# Design review: a nanobody against a DUF4259 domain-containing protein

The target is a DUF4259 domain-containing protein from Gammaproteobacteria; the sequence used may be only one domain of it.

Target sequence: MAMGTWSFGNFDNDDAADHIAEIGQQLIGQIKEIIANDSKLEPDEPESAIVLCNMEILCCLVDGIKTRDVFLPLGPLPTGDTVKQWKEKYLTIWDSYIDGLAPDKEYKQLRRQIISETFDRFLFLVSYRESA

The binder is a nanobody, numbered sequentially along the chain rather than by an antibody scheme.

Starting binder sequence: QVQLQESGGGLVQPGGSLRLSCAASGFTDSIWGMRWYRQAPGEEREFVAFIFVLEGSTNYADSVKGRFTISRDNGKNTLYLQMNSLKPEDTAVYFCVASSLFSPDSWGQGTQVTVSS

Predicted starting complex, target first:
Amino acid sequence: MAMGTWSFGNFDNDDAADHIAEIGQQLIGQIKEIIANDSKLEPDEPESAIVLCNMEILCCLVDGIKTRDVFLPLGPLPTGDTVKQWKEKYLTIWDSYIDGLAPDKEYKQLRRQIISETFDRFLFLVSYRESA
Amino acid sequence: QVQLQESGGGLVQPGGSLRLSCAASGFTDSIWGMRWYRQAPGEEREFVAFIFVLEGSTNYADSVKGRFTISRDNGKNTLYLQMNSLKPEDTAVYFCVASSLFSPDSWGQGTQVTVSS
């Protein structure tokens, strides 16, 4: 087995691990940058969608990419406490602005549930990685 | 794979109560969320309740808030739905659903709840 390689899959080597870690850090970096700016979290701003998309993408990468390590090397993840703070901030702003967009009642209810679960799934992921 | 089996359905009068159970088995360590859905004949599936595994925080459909309570046991392998103040519109097949990090959602086969006088 070559140095820095541990199997024959595309993600079973150091170069691939470095690559996916860079992608992971770019996705996390966008979340951090957007959440730091309250106006970008208003529901009709495109950046507010990116926060949710990136958390889901990070979960999908862990689910879809197999390597001999149980932990895909995404680089440093935020702490569980940080994700909780992100969720609280995001939903506080979403709640304060959403009615100004005159949403359908059913859409508002279901969309809020999806947003909340997106944060919960990501919180579970970062907590699962910490406890392993 | 996660296997789910619901129980506790039945016939009850309006204003009555039922408690649904869902036993989870298999690879349960990566389950991050559990929920109940329901489906009446000829209708789309409707969200009922959700519980987040780590913190136990919950969310409910507006139609059941204050009447239904989702919970998990101390062993973490059984999900419950306590249904109080039942109405005819609660009549449906109720499904237990588990969401895992590493696989698609797992669904039980459902249990029938009928609210009728």

Every structure and outcome here is computed: a structure prediction model's view of the interface decided each result, and no assay was run.

In the starting model, the nanobody sat mainly on helical parts of the target. From CDR1, W32 packed on the target's E117, D120, R121 and F124, while R35 formed a salt bridge with E117. From CDR2, F50 lay on E117, F52 on D120 and L123, and L54 on L123 and F124; E55 paired with K84. From CDR3, L101 packed on F124, L125 and Y128, and F102 on V62 and Y128. Framework residues F47 and D62 added contacts with Q113 and Q109.

## Trial 1: R35V and F52I

The replacements R35V (CDR1) and F52I (CDR2) were made together, and the modelled interface deteriorated badly. The running best remained the starting design. There, R35 paired with the target's E117 and F52 packed on D120 and L123. The variant had no reliably placed interface, so its new contacts cannot be read. Valine cannot replace arginine's charge opposite E117, which may have contributed.

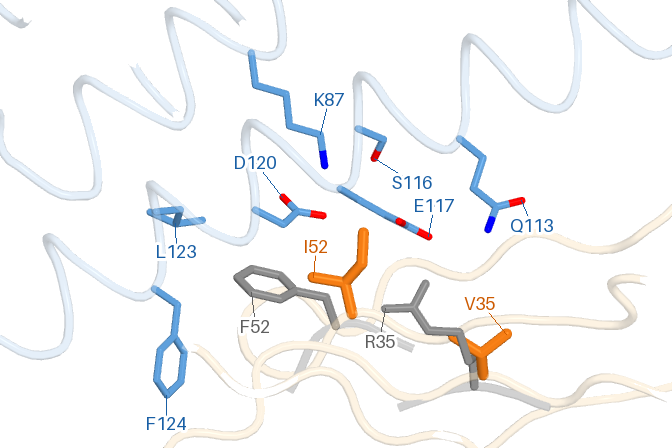
Close-up of R35V and F52I near target residues E117, D120 and L123, with the old side chains gray, the new ones orange and the target blue. Dashes in these pictures mark polar contacts in a single prediction; some don't hold up in repeat predictions, and the text doesn't count them.

## Trial 2: S30T and L101N

S30T in CDR1 and L101N in CDR3 were together predicted to impair binding severely, so neither was kept. S30 had only grazed the target's F124 and Y128, whereas L101 packed on F124, L125 and Y128. The model could not place the variant with confidence. A likely factor is that asparagine put a polar group where leucine had met a largely greasy surface.

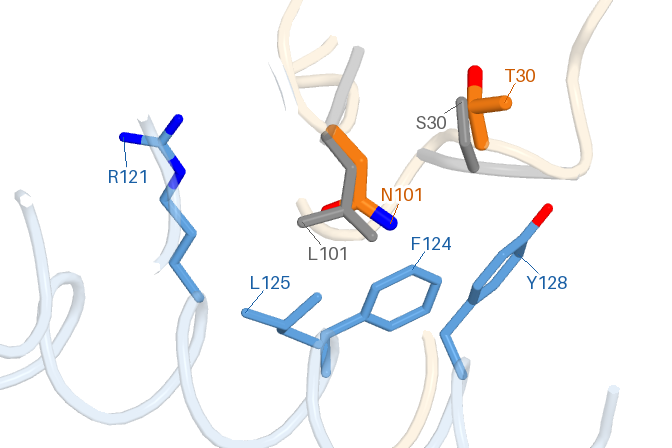
Close-up of S30T and L101N, laid onto the earlier design's pose, near target residues F124, L125 and Y128.

## Trial 3: S30G and V53T

With S30G in CDR1 and V53T in CDR2, the modelled interface improved, and both replacements entered the running best. Each residue made only slight contact with the target's F124 before and after, though S30's touch on Y128 was lost. Elsewhere, D29 gained a hydrogen bond to Y128 and F102 packed on K66. Glycine's small size may have eased the fit, but the pair was not separated.

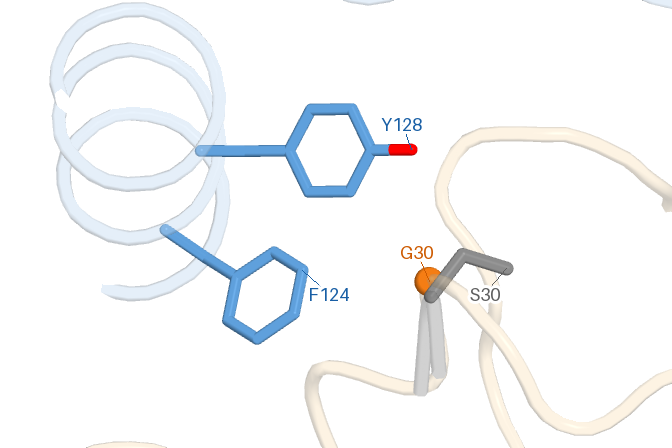
Close-up of S30G near target residues F124 and Y128.

## Trial 4: G30R, L54I, N59T and F102T

G30R, L54I, N59T and F102T, spread over all three CDR regions, were jointly predicted to impair binding strongly; the running best stood. R30 gained only light touches on the target's V70 and Y128. I54 kept F124 but lost L123, and T59 packed on Q113 without N59's hydrogen bond. F102 had packed on K66 and Y128; T102 merely brushed D63. Threonine's smaller, non-aromatic side chain plausibly contributed to that last loss.

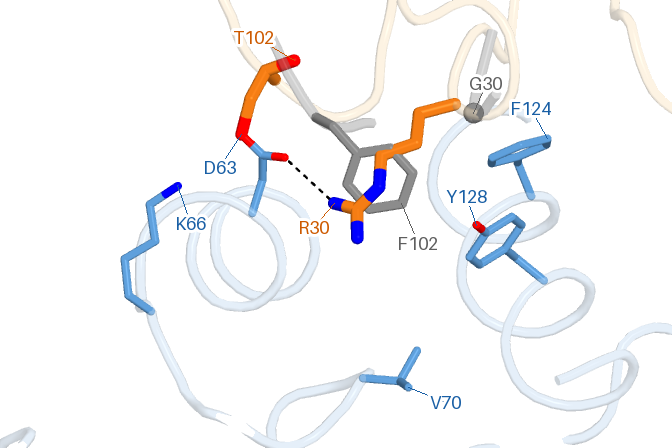
Close-up of G30R and F102T near target residues D63, K66, V70, F124 and Y128.

## Trial 5: F52L and S103T

F52L in CDR2 was paired with S103T in CDR3, and the modelled interface deteriorated sharply. Neither replacement was carried forward. F52 had packed on the target's D120, L123 and F124, while the backbone of S103 hydrogen-bonded to D63. No dependable arrangement emerged for the variant. Leucine is greasy but lacks phenylalanine's aromatic ring, a possible part of the problem.

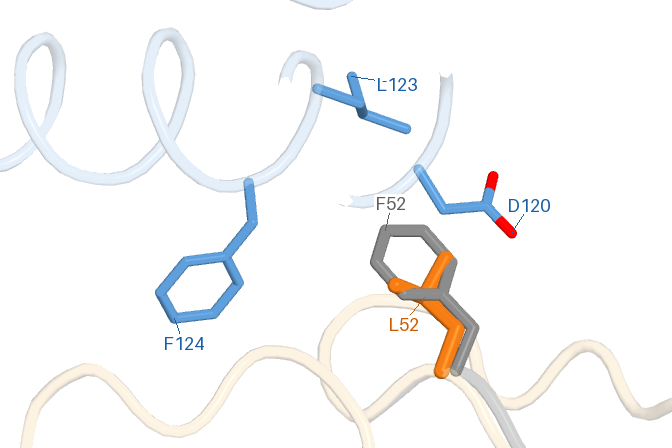
Close-up of F52L near target residues D120, L123 and F124.

## Trial 6: F50M and L101D

F50M in CDR2 and L101D in CDR3 were predicted to impair binding greatly, leaving the running best unchanged. F50 had packed on the target's E117, and L101 on F124 and L125. The variant's interface could not be modelled reliably. Placing a charged aspartate against those two hydrophobic residues is a plausible cause, although the methionine was never tested apart from it.

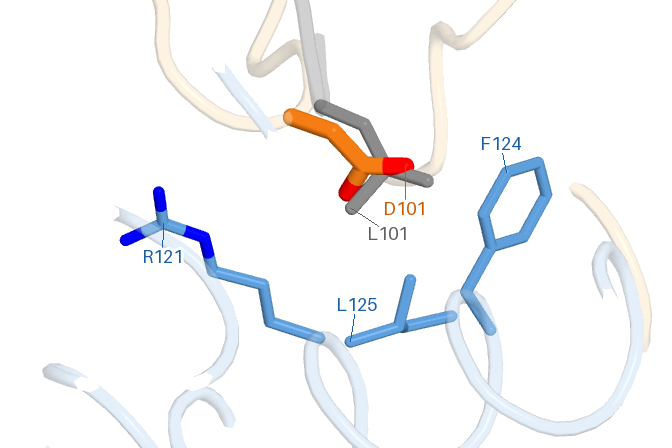
Close-up of L101D, laid onto the earlier design's pose, near target residues F124 and L125.

## Trial 7: E55R and L101V

The next pair was E55R in CDR2 and L101V in CDR3. The modelled interface became much worse, and both were dropped. E55 had formed a salt bridge with the target's K84, and L101 had packed on F124 and L125. No trustworthy pose was available for comparison. Arginine would bring positive charge towards a lysine, a likely handicap, but valine's shorter side chain may also have mattered.

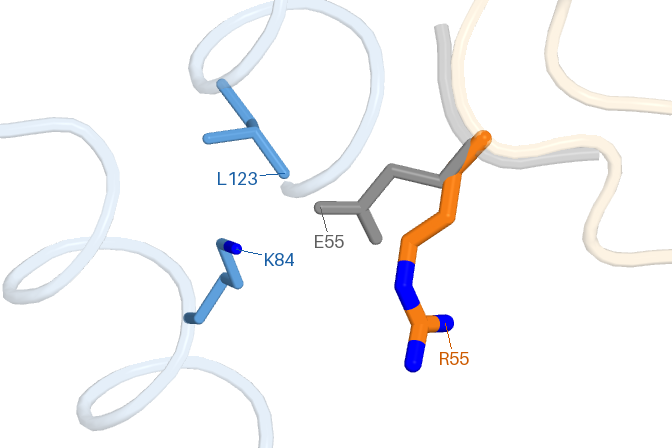
Close-up of E55R, laid onto the earlier design's pose, near target residues K84 and L123.

## Trial 8: F50Y, G56D, S100V and P104S

F50Y and G56D in CDR2, with S100V and P104S in CDR3, were predicted to improve binding as a set. All four joined the running best. Y50 kept F50's packing on the target's E117 and added a hydrogen bond to D120, an interaction that tyrosine's hydroxyl makes possible. V100 only touched D63, while D56 and S104 had no steady contact. F102 gained V70 and F71 but lost K66; W32's packing on E117 and D29's bond to Y128 also went.

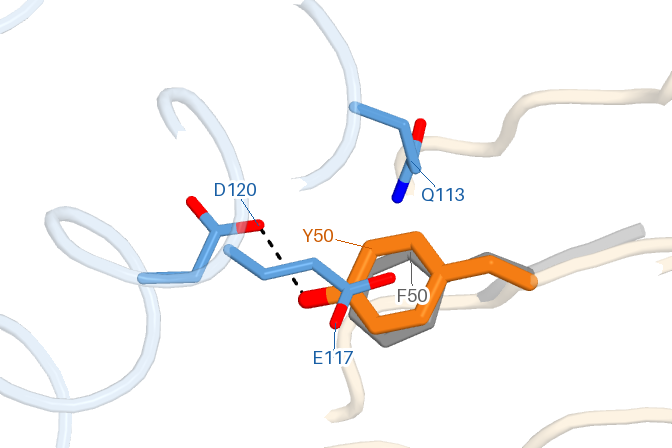
Close-up of F50Y near target residues Q113, E117 and D120.

## Trial 9: D29E, F52M, L54F and N59G

D29E in CDR1 was combined with F52M, L54F and N59G in CDR2, and the modelled interface deteriorated heavily. The running best was retained. E29 still grazed the target's F124 and Y128, and F54 even added S127 to L123 and F124. But M52 kept only D120, losing L123 and F124, while G59 lost its hydrogen bond to Q113. Glycine has no side chain to supply that bond, one probable weakness among several changes.

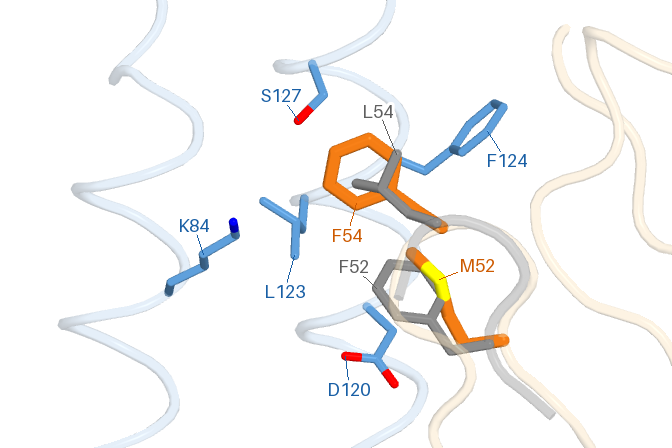
Close-up of F52M and L54F near target residues D120, L123, F124 and S127.

## Trial 10: L54F and L101F

L54F in CDR2 and L101F in CDR3 were together predicted to impair binding markedly; both were set aside. F54 packed on the target's S127 instead of L123 and F124. F101 kept F124 and L125 but no longer packed on Y128. W32 regained E117, which evidently did not compensate. The bulkier phenylalanines may have fitted poorly in spaces that suited leucine.

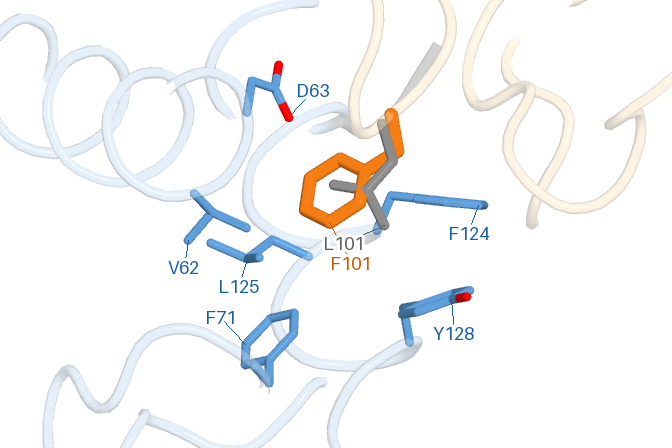
Close-up of L101F near target residues F124, L125 and Y128.

## Trial 11: G30L, Y50F, E55D and V100L

G30L, Y50F, E55D and V100L spanned the three CDRs, and the modelled interface worsened, though less drastically than in the preceding trial. The running best did not change. L30 packed on the target's Y128, and W32 gained E117 and D120. Against that, F50 kept E117 but lost the hydrogen bond to D120, as expected without tyrosine's hydroxyl. D55 no longer reached K84, and F102 lost its backbone bond to D63 and its packing on V70.

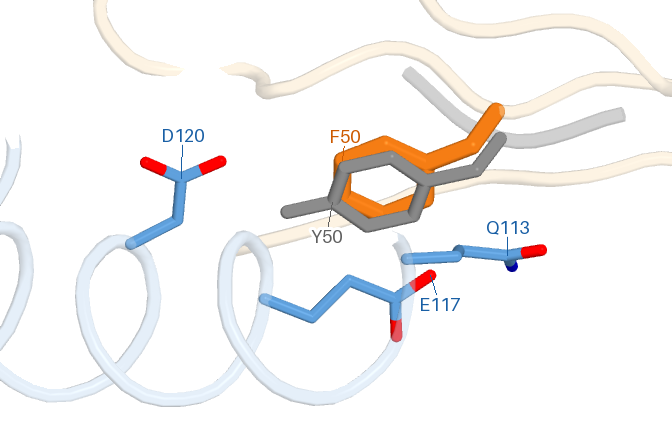
Close-up of Y50F near target residues Q113, E117 and D120.

## Trial 12: Y50W and F102L

Y50W in CDR2 and F102L in CDR3 were predicted to impair binding strongly, so the running best held. W50 packed on the target's Q113 and E117 but lost the hydrogen bond to D120. L102 kept V62, F71 and the backbone bond to D63, yet gave up V70 and Y128. Leucine's smaller, non-aromatic side chain offers a reasonable explanation for the reduced packing, though not necessarily for the whole result.

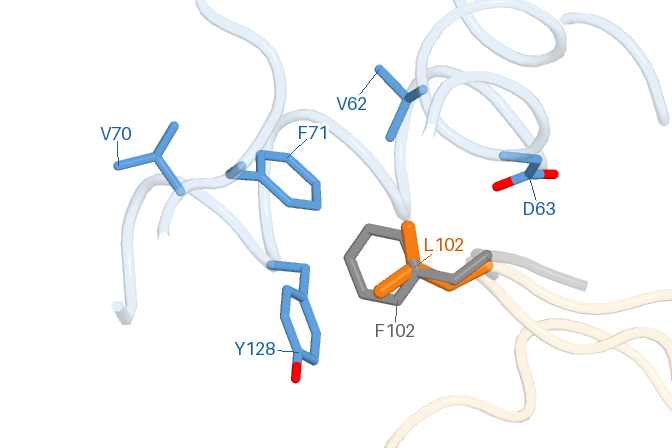
Close-up of F102L near target residues V62, D63, V70, F71 and Y128.

## Trial 13: E55D and S99G

E55D in CDR2 came with S99G in CDR3. The modelled interface improved, and both replacements were adopted. D55 lost the salt bridge that E55 had made with the target's K84, and position 99 had no steady contact before or after. W32 regained packing on E117, while F52 lost F124. These contacts do not clearly account for the gain.

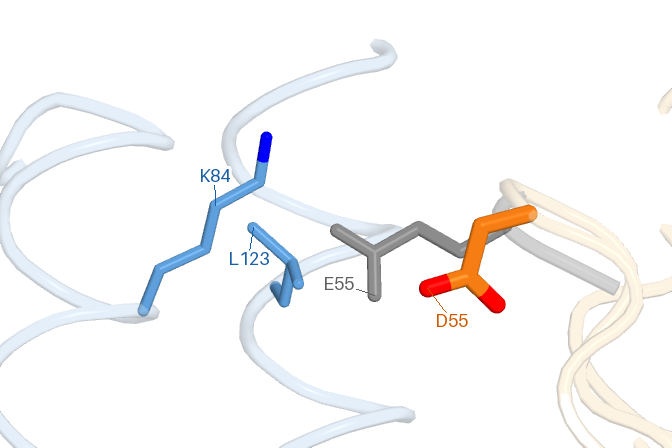
Close-up of E55D near target residues K84 and L123.

## Trial 14: I31V, W32Y, Y50N and F102L

I31V and W32Y in CDR1, Y50N in CDR2 and F102L in CDR3 were jointly predicted to impair binding severely. None was kept. W32 had packed on the target's E117, R121 and F124; Y50 on Q113 and E117, with a hydrogen bond to D120; and F102 on V62, V70, F71 and Y128. No confident new interface replaced these. Loss of aromatic surface at positions 50 and 102 may have contributed.

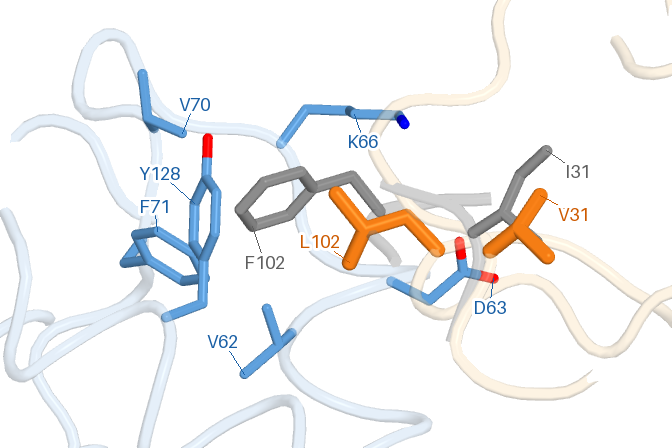
Close-up of I31V and F102L near target residues V62, D63, V70, F71 and Y128.

## Trial 15: Y50R and F102W

With Y50R in CDR2 and F102W in CDR3, the modelled interface deteriorated, and the running best stayed in place. R50 formed a salt bridge with the target's D120 and a hydrogen bond to S116, but sat near the positively charged K87, a plausible source of repulsion. W102 preserved F102's packing and added hydrogen bonds to K66 and V70. Meanwhile, N59 lost its bond to Q113, Y60 its backbone bond to Q109, and L101 its packing on L125.

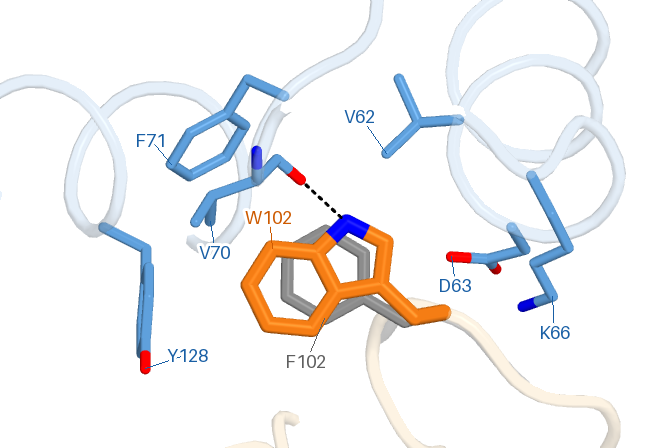
Close-up of F102W near target residues V62, D63, K66, V70, F71 and Y128.

## Trial 16: D29P, G30S, Y50D and L101I

D29P and G30S in CDR1, Y50D in CDR2 and L101I in CDR3 were together predicted to impair binding greatly; the running best was unchanged. I101 kept the target's F124, L125 and Y128 and added V62. D50 hydrogen-bonded to Q113 but lay close to E117, where two negative charges would be expected to repel. P29 lost its light contacts, W32 lost E117, and N59 lost its bond to Q113.

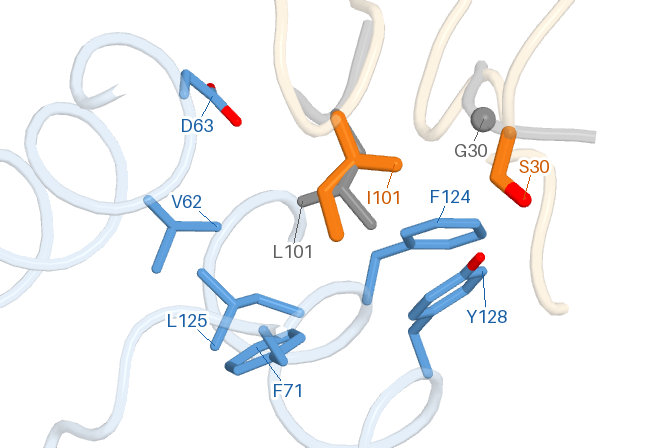
Close-up of G30S and L101I near target residues V62, F124, L125 and Y128.

## Trial 17: G30Y, I31L, Y50I and S103T

G30Y and I31L in CDR1, Y50I in CDR2 and S103T in CDR3 formed the last set, and the modelled interface deteriorated severely. All were discarded. G30 and I31 had only grazed the target's F124, and S103 had touched D63. Y50 had packed on Q113 and E117 and bonded to D120. The variant lacked a dependable pose; isoleucine's inability to make tyrosine's side-chain hydrogen bond is one possible factor.

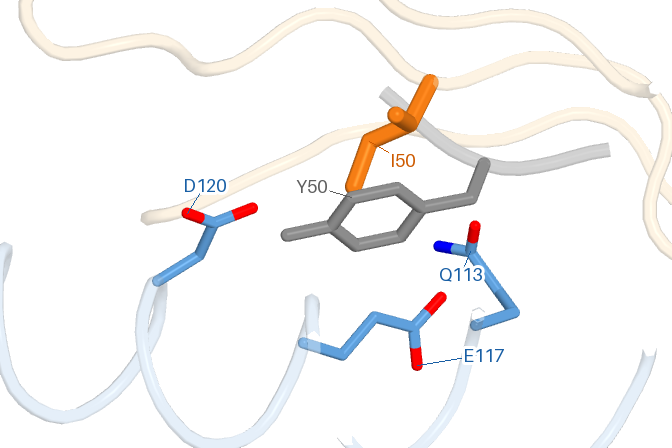
Close-up of Y50I near target residues Q113, E117 and D120.

## The final design

The overall best was the design from trial 13, predicted to be far better than the start. It carried S30G, F50Y, V53T, E55D, G56D, S99G, S100V and P104S.

Final binder sequence: QVQLQESGGGLVQPGGSLRLSCAASGFTDGIWGMRWYRQAPGEEREFVAYIFTLDDSTNYADSVKGRFTISRDNGKNTLYLQMNSLKPEDTAVYFCVAGVLFSSDSWGQGTQVTVSS

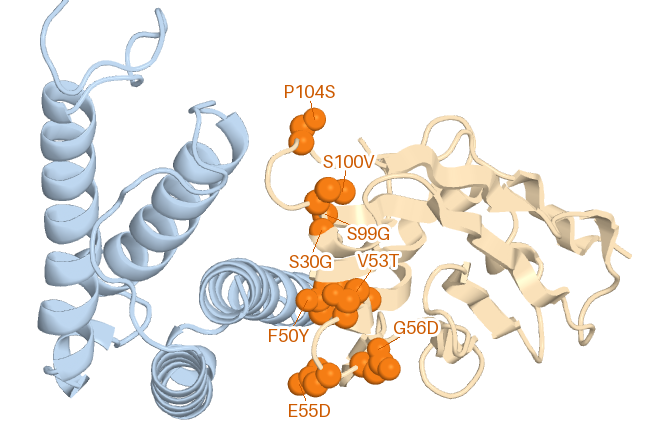
The whole final complex, with the target pale blue, the binder pale orange and side chains changed from the start shown as orange spheres.

## What this target wants from a binder

The predictions favor a mostly hydrophobic, aromatic-rich surface with a few well-placed polar groups. At position 50, tyrosine is the best-supported choice: it packs on the target's Q113 and E117 and bonds to D120. Every later replacement there accompanied a decline, always with other edits. Position 102 favors phenylalanine against V62, V70, F71 and Y128; threonine, leucine and tryptophan all appeared in weaker sets, even though tryptophan kept the packing.

Keep phenylalanine at 52 and leucine at 54 and 101, facing the L123, F124, L125 and Y128 region. Their tested substitutes all fell in losing combinations, so the preference is consistent but not isolated. W32, R35 opposite E117, and N59 beside Q113 also merit retention, on thinner evidence.

Glycine at 30 appeared in a favorable pair, and the larger residues tried afterwards did not help. The salt bridge from position 55 to K84 seems dispensable, since aspartate lost it in an improved design; arginine there remains a doubtful choice. Above all, avoid polar or charged residues at 101 and negative charge at 50 near E117.